Engineer: What surface does this antibody Fv cover on its target, a glutaredoxin domain-containing protein from Pseudoalteromonas?

Target: MNIIKYLALFVVTLGLGWFGGTYGLQAVQNIFASQQIEKGDYALYGINEQTQVKLYTTQWCPFCKKATEYLVSRKIEFIKVDIEKNPEALKEFEALGGEVLPIILVSDGLIRGFNEAALESQLKSKNLL

Starting design: VH: QVQLQESGPGLVKPSQTLSLTCSFSGFSLTDQYNIVGWIRQPSGKGLEWLAYIETPDSITYNPSLKSRLTISKDTSKNQVSLKITSVTAADTAVYFCARSFLRFPAYWGQGTLVTVSS VL: DIQMTQSTSSLSASVGDRVTITCRASQRINNILAWYQQKPGKAVKLLIYYANKLQSGVPSRFSGSGSGTDYTLTISSLQQEDFATYFCQQAYTDVPTFGQGTKLEIK

Structure prediction before any mutation:
Amino acid sequence: MNIIKYLALFVVTLGLGWFGGTYGLQAVQNIFASQQIEKGDYALYGINEQTQVKLYTTQWCPFCKKATEYLVSRKIEFIKVDIEKNPEALKEFEALGGEVLPIILVSDGLIRGFNEAALESQLKSKNLL
Amino acid sequence: QVQLQESGPGLVKPSQTLSLTCSFSGFSLTDQYNIVGWIRQPSGKGLEWLAYIETPDSITYNPSLKSRLTISKDTSKNQVSLKITSVTAADTAVYFCARSFLRFPAYWGQGTLVTVSS
Amino acid sequence: DIQMTQSTSSLSASVGDRVTITCRASQRINNILAWYQQKPGKAVKLLIYYANKLQSGVPSRFSGSGSGTDYTLTISSLQQEDFATYFCQQAYTDVPTFGQGTKLEIK
Repeated sequence: MNIIKYLALFVVTLGLGWFGGTYGLQAVQNIFASQQIEKGDYALYGINEQTQVKLYTTQWCPFCKKATEYLVSRKIEFIKVDIEKNPEALKEFEALGGEVLPIILVSDGLIRGFNEAALESQLKSKNLL
Repeated sequence: QVQLQESGPGLVKPSQTLSLTCSFSGFSLTDQYNIVGWIRQPSGKGLEWLAYIETPDSITYNPSLKSRLTISKDTSKNQVSLKITSVTAADTAVYFCARSFLRFPAYWGQGTLVTVSS
Repeated sequence: DIQMTQSTSSLSASVGDRVTITCRASQRINNILAWYQQKPGKAVKLLIYYANKLQSGVPSRFSGSGSGTDYTLTISSLQQEDFATYFCQQAYTDVPTFGQGTKLEIK
């Protein structure tokens, strides 16, 4: 009788600890990913209802290649611009404070570098993934 | 703000290994594309690229010096190091660490003089 | 390797002068060229990138031009603080190379 009571309490306690720990870890990870996204209005850079994702790249940038592969593999529609071949793209990159590559615009968010967690979080929050 | 500082031995004897360390702040090698490398300038002469690291793991050496050069990084300490083996008087120079804007070295340290002399 | 040649090693000018410094690449470099200023005791400063783009914080009297193999740096009205050595540099290949420098001496 008492042993069954203690086993039931133990199982319930483990279940609550597991659920609370799992939910807490996901919430912390979501907060960190959100803090890596610079919120703003990127309409001047060509972001609109038809164009939600824009990627600023060069041909020699390894993280730009990884970002492209990520978006393609998940069938995300995006515009990719090369800042060395497109003078207007270079002006946009500079105006966005670009010192590193890539720059990724997703709706109202700007992500510097290929931060996969931030990119995934922003895409999901905008129902693009 | 990006800052870089070179540290070196000042004086090295011929045939020994020259070791240099670049300590930097204002950027990281772990989560963004960066190019950090070493440039030297012998007295009264021009600038010469030695080696650079492109994150995450790409290394390029000056082909004329490649057999004597080793570049490495310590991402947790924000450091990039260079070793030059079998030094001669021709290796006497000011050594600069630099981080690129795009692929142009835009952020330079002040440089450290290394003299190779008996 | 791409050789970068600055044919003039030293140039004298007066405050207020228009000064041009030239740089020639041994092959076409698709405007992937930068200009640098070096002063004694100071960090090297990027002035111009992609042949004609002014780096942030650089005075508008500095400009770059050229294409193919021939490039120039222009200072439209020379100031006393512009006494320095100027280098061009190509980044078209993965082994960047520099010109040998042009020392600008103010009369």

Analyst: It covers helices and loops that mix hydrophobic and acidic side chains. The structures, and every verdict on whether binding rises, falls or holds, are computed rather than measured. Numbering is sequential along each chain.

Engineer: What does glutamate in place of heavy-chain Gln32 do?

Analyst: This CDR-H1 glutamine grazes target Phe63, Val100, Arg112 and Gly113. The mutant ranks lower. It has no reliable pose, but a charge may be unwelcome beside those hydrophobic residues.

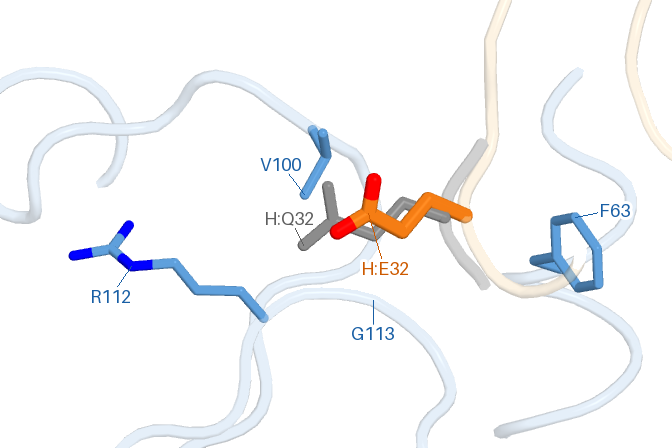
Glutamate (orange) in place of heavy-chain Gln32 (gray), with target Phe63, Val100 and Arg112 (blue). Dashes in these pictures mark polar contacts in a single prediction; only those that persist from model to model count as bonds in the text.

Engineer: And leucine in place of heavy-chain Phe101?

Analyst: The CDR-H3 ring rests against target Glu99. The ranking holds level, so the parent stays. Leucine keeps that contact, suggesting the ring is dispensable.

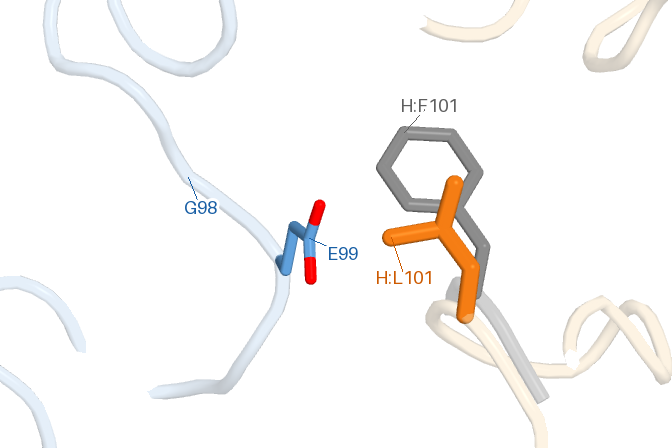
Leucine in place of heavy-chain Phe101, with target Gly98 and Glu99.

Engineer: Proline in place of heavy-chain Thr55?

Analyst: Threonine, in CDR-H2, brushes target Pro62 and Phe63. This mutant ranks higher and becomes the parent. Proline and heavy-chain Gln32 settle against target Phe63, and the glutamine hydrogen-bonds to target Phe114's backbone, while heavy-chain Tyr33 loses contacts. Proline may stiffen the loop in a useful shape.

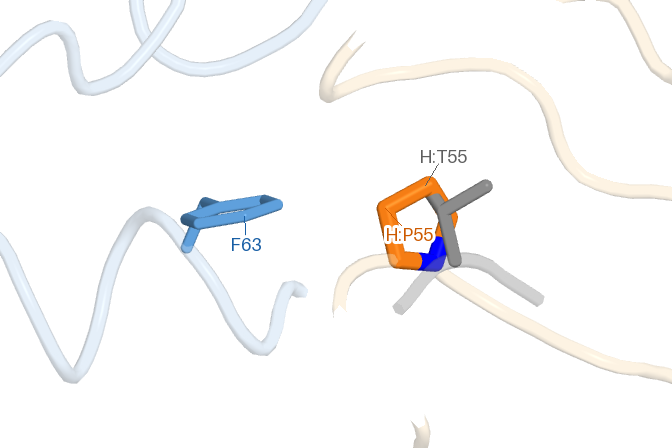
Proline in place of heavy-chain Thr55, with target Phe63.

Engineer: What about lysine in place of heavy-chain Ile35, with asparagine in place of light-chain Lys53?

Analyst: The CDR-H1 isoleucine skims target Trp60; the CDR-L2 lysine lies against target Leu90 and salt-bridges Glu94. The pair ranks about the same and is set aside. The pose shifts, the new lysine finds no steady partner, and asparagine scarcely reaches the target. Their separate effects are unknown.

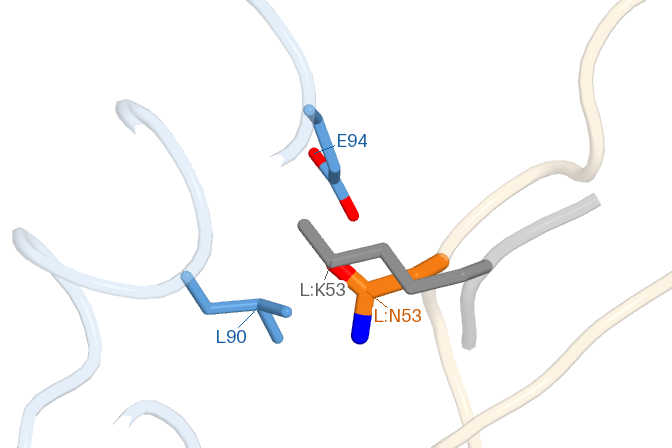
Asparagine in place of light-chain Lys53, with target Leu90 and Glu94.

Engineer: Arginine in place of light-chain Lys53?

Analyst: That lysine contacts target Leu90 and Glu94. Arginine ranks higher and is carried forward. It keeps both partners and the salt bridge, perhaps covering the helix better with its broad, flat tip. Elsewhere, heavy-chain Asp31 takes over from Gln32 in bonding to target Phe114's backbone.

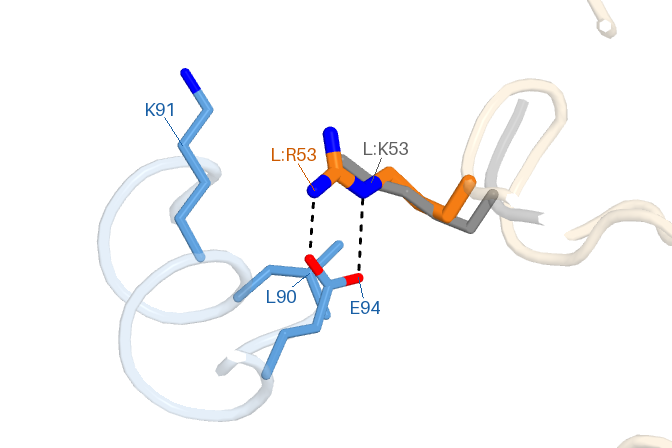
Arginine in place of light-chain Lys53, with target Leu90, Lys91 and Glu94.

Engineer: Serine in place of light-chain Tyr50?

Analyst: This CDR-L2 tyrosine hydrogen-bonds to target Glu84 and leans on it and Leu90. The mutant ranks far lower. No dependable pose emerges; serine is probably too short to supply either interaction.

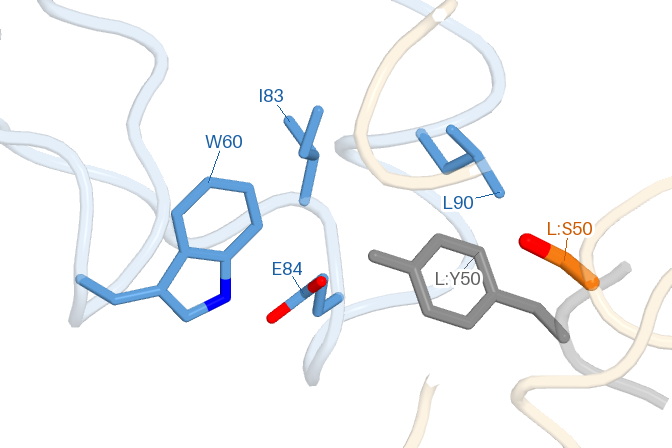
Serine in place of light-chain Tyr50, with target Glu84 and Leu90.

Engineer: How does glutamate fare in place of heavy-chain Arg103?

Analyst: The CDR-H3 arginine lies against target Trp60. Glutamate ranks far lower. The binder's placement becomes uncertain, plausibly because that packing is lost and nearby target Glu84 repels the new charge.

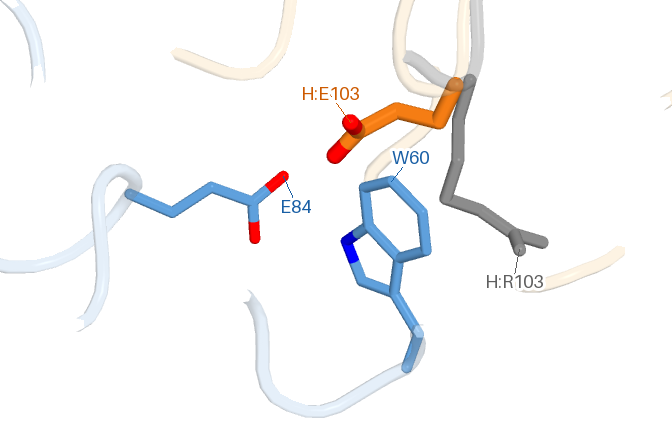
Glutamate in place of heavy-chain Arg103, overlaid on the parent's pose, with target Trp60 and Glu84.

Engineer: Asparagine in place of light-chain Tyr49?

Analyst: This framework tyrosine hydrogen-bonds to target Glu94. The change ranks far lower. Asparagine, presumably lacking the reach, makes no lasting contact, and the heavy chain loses backbone hydrogen bonds to target Leu101 and Phe114.

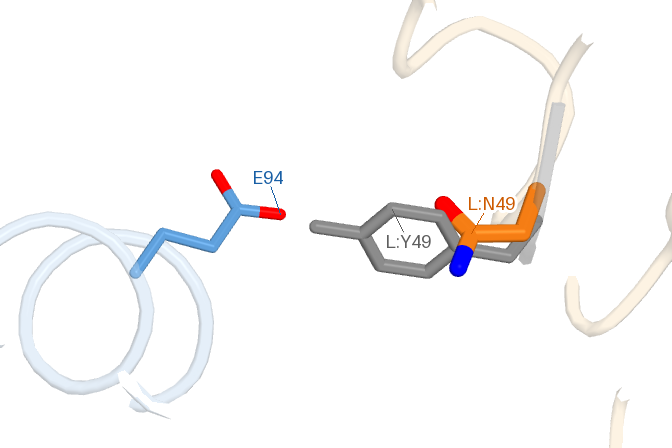
Asparagine in place of light-chain Tyr49, with target Glu94.

Engineer: Tyrosine in place of light-chain Arg53?

Analyst: Arginine covers target Leu90 and salt-bridges Glu94. The two rank about equally, and arginine stays. Tyrosine rests on both residues without a salt bridge, so a broad side chain may matter more here than charge.

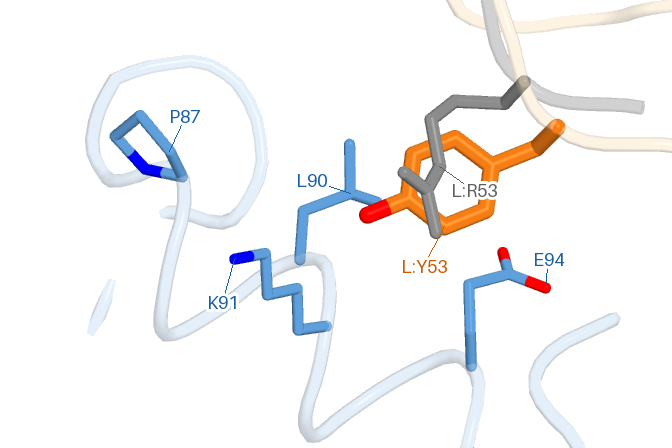
Tyrosine in place of light-chain Arg53, with target Leu90 and Glu94.

Engineer: Lysine in place of heavy-chain Phe101?

Analyst: Phenylalanine sits against target Glu99. The ranking hardly moves, leaving the parent in place. Lysine keeps the contact and adds a salt bridge, whose benefit may be offset by the cost of shedding water.

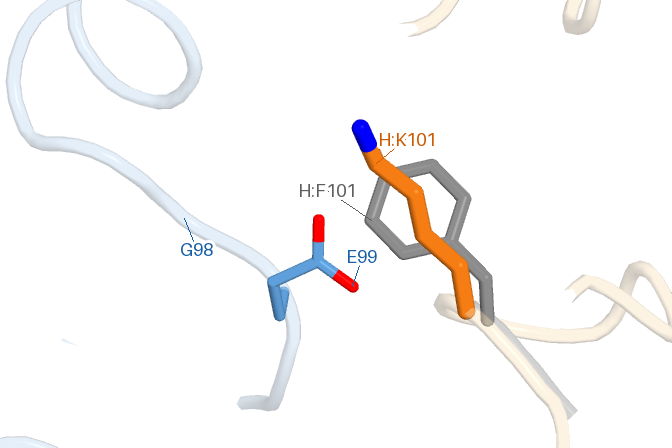
Lysine in place of heavy-chain Phe101, with target Gly98 and Glu99.

Engineer: And aspartate in place of heavy-chain Pro56?

Analyst: In the parent, this CDR-H2 proline lightly touches target Pro62 and Lys66. Aspartate ranks higher, giving a new parent. It nestles against target Pro62, and heavy-chain Gln32 returns to target Phe63 and Phe114. Attraction to target Lys66 might help, though no salt bridge appears.

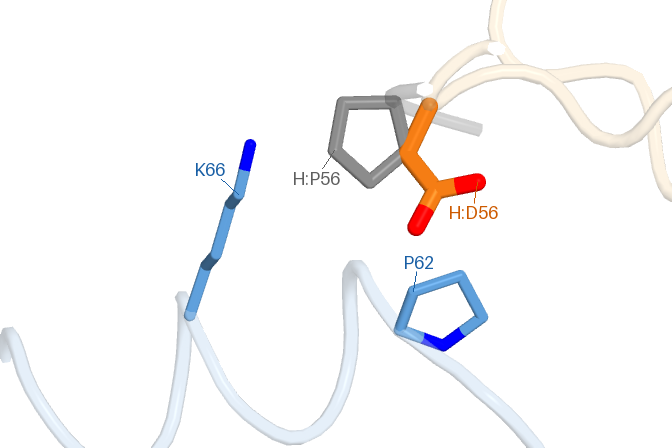
Aspartate in place of heavy-chain Pro56, with target Pro62 and Lys66.

Engineer: Lysine back in place of light-chain Arg53?

Analyst: Arginine still spans target Leu90 and Glu94. The reversal ranks lower. Lysine retains the salt bridge but no longer rests on the leucine, again suggesting that coverage counts.

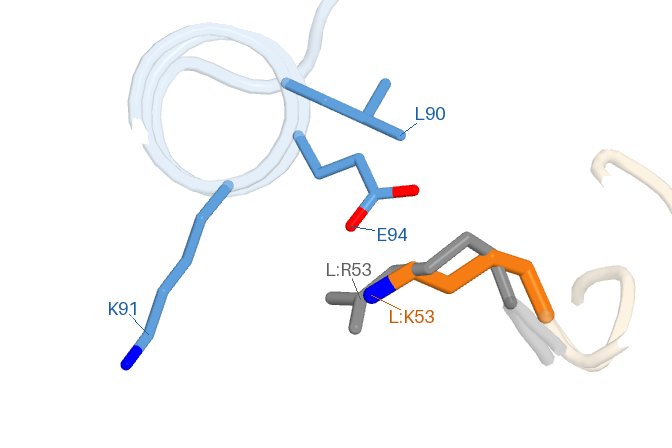
Lysine in place of light-chain Arg53, with target Leu90 and Glu94.

Engineer: Phenylalanine in place of heavy-chain Tyr33?

Analyst: This CDR-H1 tyrosine now just grazes target Val100. The mutant ranks alongside the parent and is not kept. Phenylalanine meets target Val100 and Gly113, so the hydroxyl seems unnecessary in this parent.

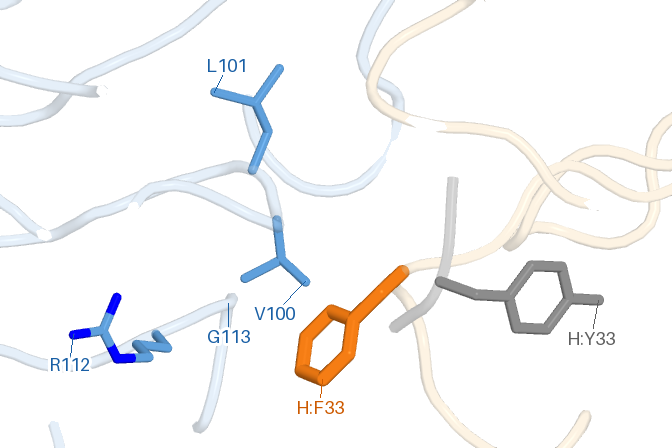
Phenylalanine in place of heavy-chain Tyr33, with target Val100 and Gly113.

Engineer: Histidine in place of heavy-chain Arg99?

Analyst: This CDR-H3 arginine forms a salt bridge with target Glu99. Histidine ranks lower. Shorter and mostly neutral, it probably cannot sustain that pairing: it holds no steady contact, and heavy-chain Tyr107 also lets go of the glutamate.

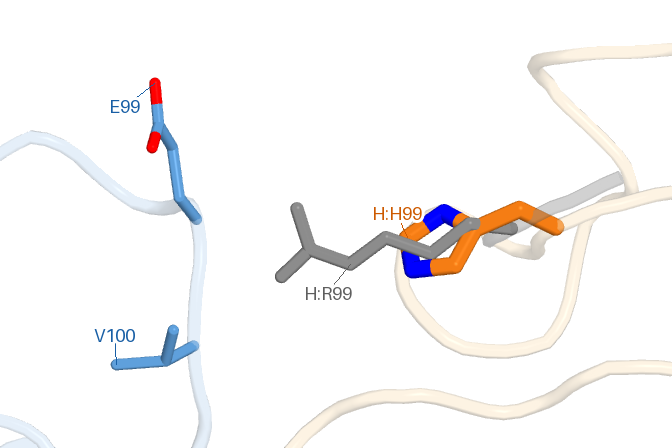
Histidine in place of heavy-chain Arg99, with target Glu99 and Val100.

Engineer: Tyrosine in place of heavy-chain Asn34, with tryptophan in place of heavy-chain Glu54?

Analyst: The CDR-H1 asparagine hydrogen-bonds to target Glu99's backbone and contacts Val100; the CDR-H2 glutamate skims target Trp60 and Pro62. Together the changes rank higher, and both are kept. Tyrosine lies on target Val100 and tryptophan on target Trp60, while heavy-chain Tyr33 takes over the bond to target Phe114. Greater hydrophobic coverage is a likely reason, but neither change can be credited alone.

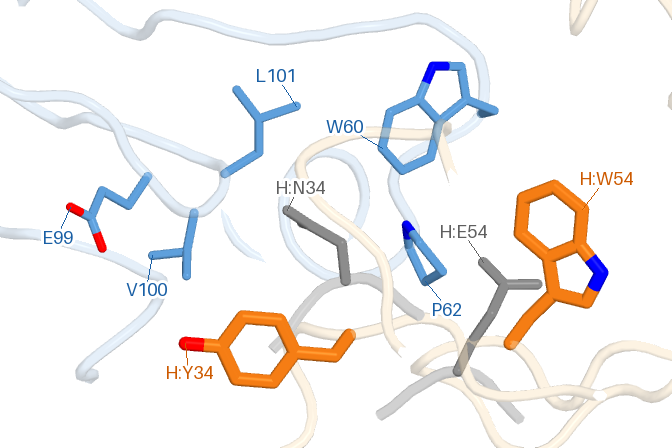
Tyrosine and tryptophan in place of heavy-chain Asn34 and Glu54, with target Trp60, Pro62, Glu99 and Val100.

Engineer: Glutamine in place of heavy-chain Leu102?

Analyst: This CDR-H3 leucine sits among target Ile83, Phe93 and Leu101. The mutant ranks lower. Of those, glutamine keeps only Phe93, and its new hydrogen bond to target Glu99's backbone apparently cannot repay the lost hydrophobic packing.

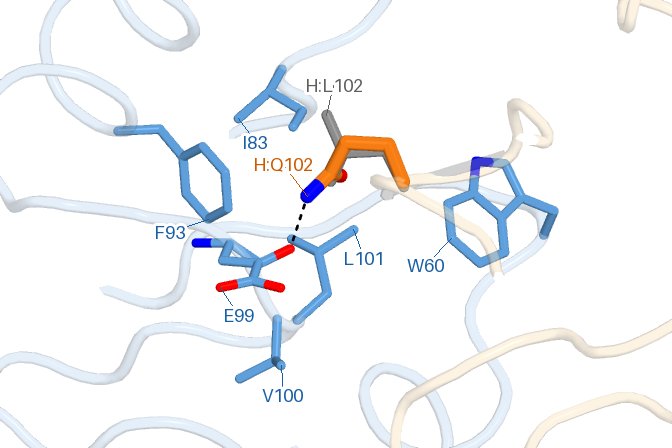
Glutamine in place of heavy-chain Leu102, with target Ile83, Phe93, Glu99 and Leu101.

Engineer: Which design ranks highest overall?

Analyst: The one carrying heavy-chain Tyr34, Trp54, Pro55 and Asp56 with light-chain Arg53. It ranks far higher than the start, and its interface is confidently predicted.

Final design: VH: QVQLQESGPGLVKPSQTLSLTCSFSGFSLTDQYYIVGWIRQPSGKGLEWLAYIWPDDSITYNPSLKSRLTISKDTSKNQVSLKITSVTAADTAVYFCARSFLRFPAYWGQGTLVTVSS VL: DIQMTQSTSSLSASVGDRVTITCRASQRINNILAWYQQKPGKAVKLLIYYANRLQSGVPSRFSGSGSGTDYTLTISSLQQEDFATYFCQQAYTDVPTFGQGTKLEIK

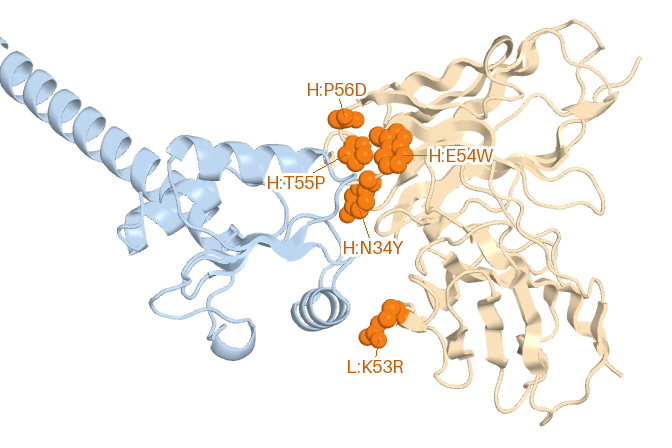
The final complex, with the target pale blue, the binder pale orange and changed side chains as orange spheres.

Engineer: What does this target want from a binder?

Analyst: The predictions favor long hydrogen-bonding or positive side chains facing its glutamates. Light-chain Tyr49 reaches target Glu94 and light-chain Tyr50 reaches target Glu84, while heavy-chain Arg103 lies on target Trp60 and, in the final model, salt-bridges Glu84. Arginine is also preferred to histidine at heavy-chain 99, although its salt bridge is not evident in that model.

They also favor covering the hydrophobic patches: leucine at heavy-chain 102, arginine or tyrosine at light-chain 53, and the aromatic pair at heavy-chain 34 and 54. Heavy-chain Pro55 and Asp56 suit the surface around target Pro62, and heavy-chain 101 tolerates phenylalanine, leucine or lysine.

They disfavor shortening light-chain Tyr49 or Tyr50, placing glutamate at heavy-chain 32 or 103, and making heavy-chain 102 polar. An added salt bridge or hydrogen bond alone does not guarantee stronger predicted binding.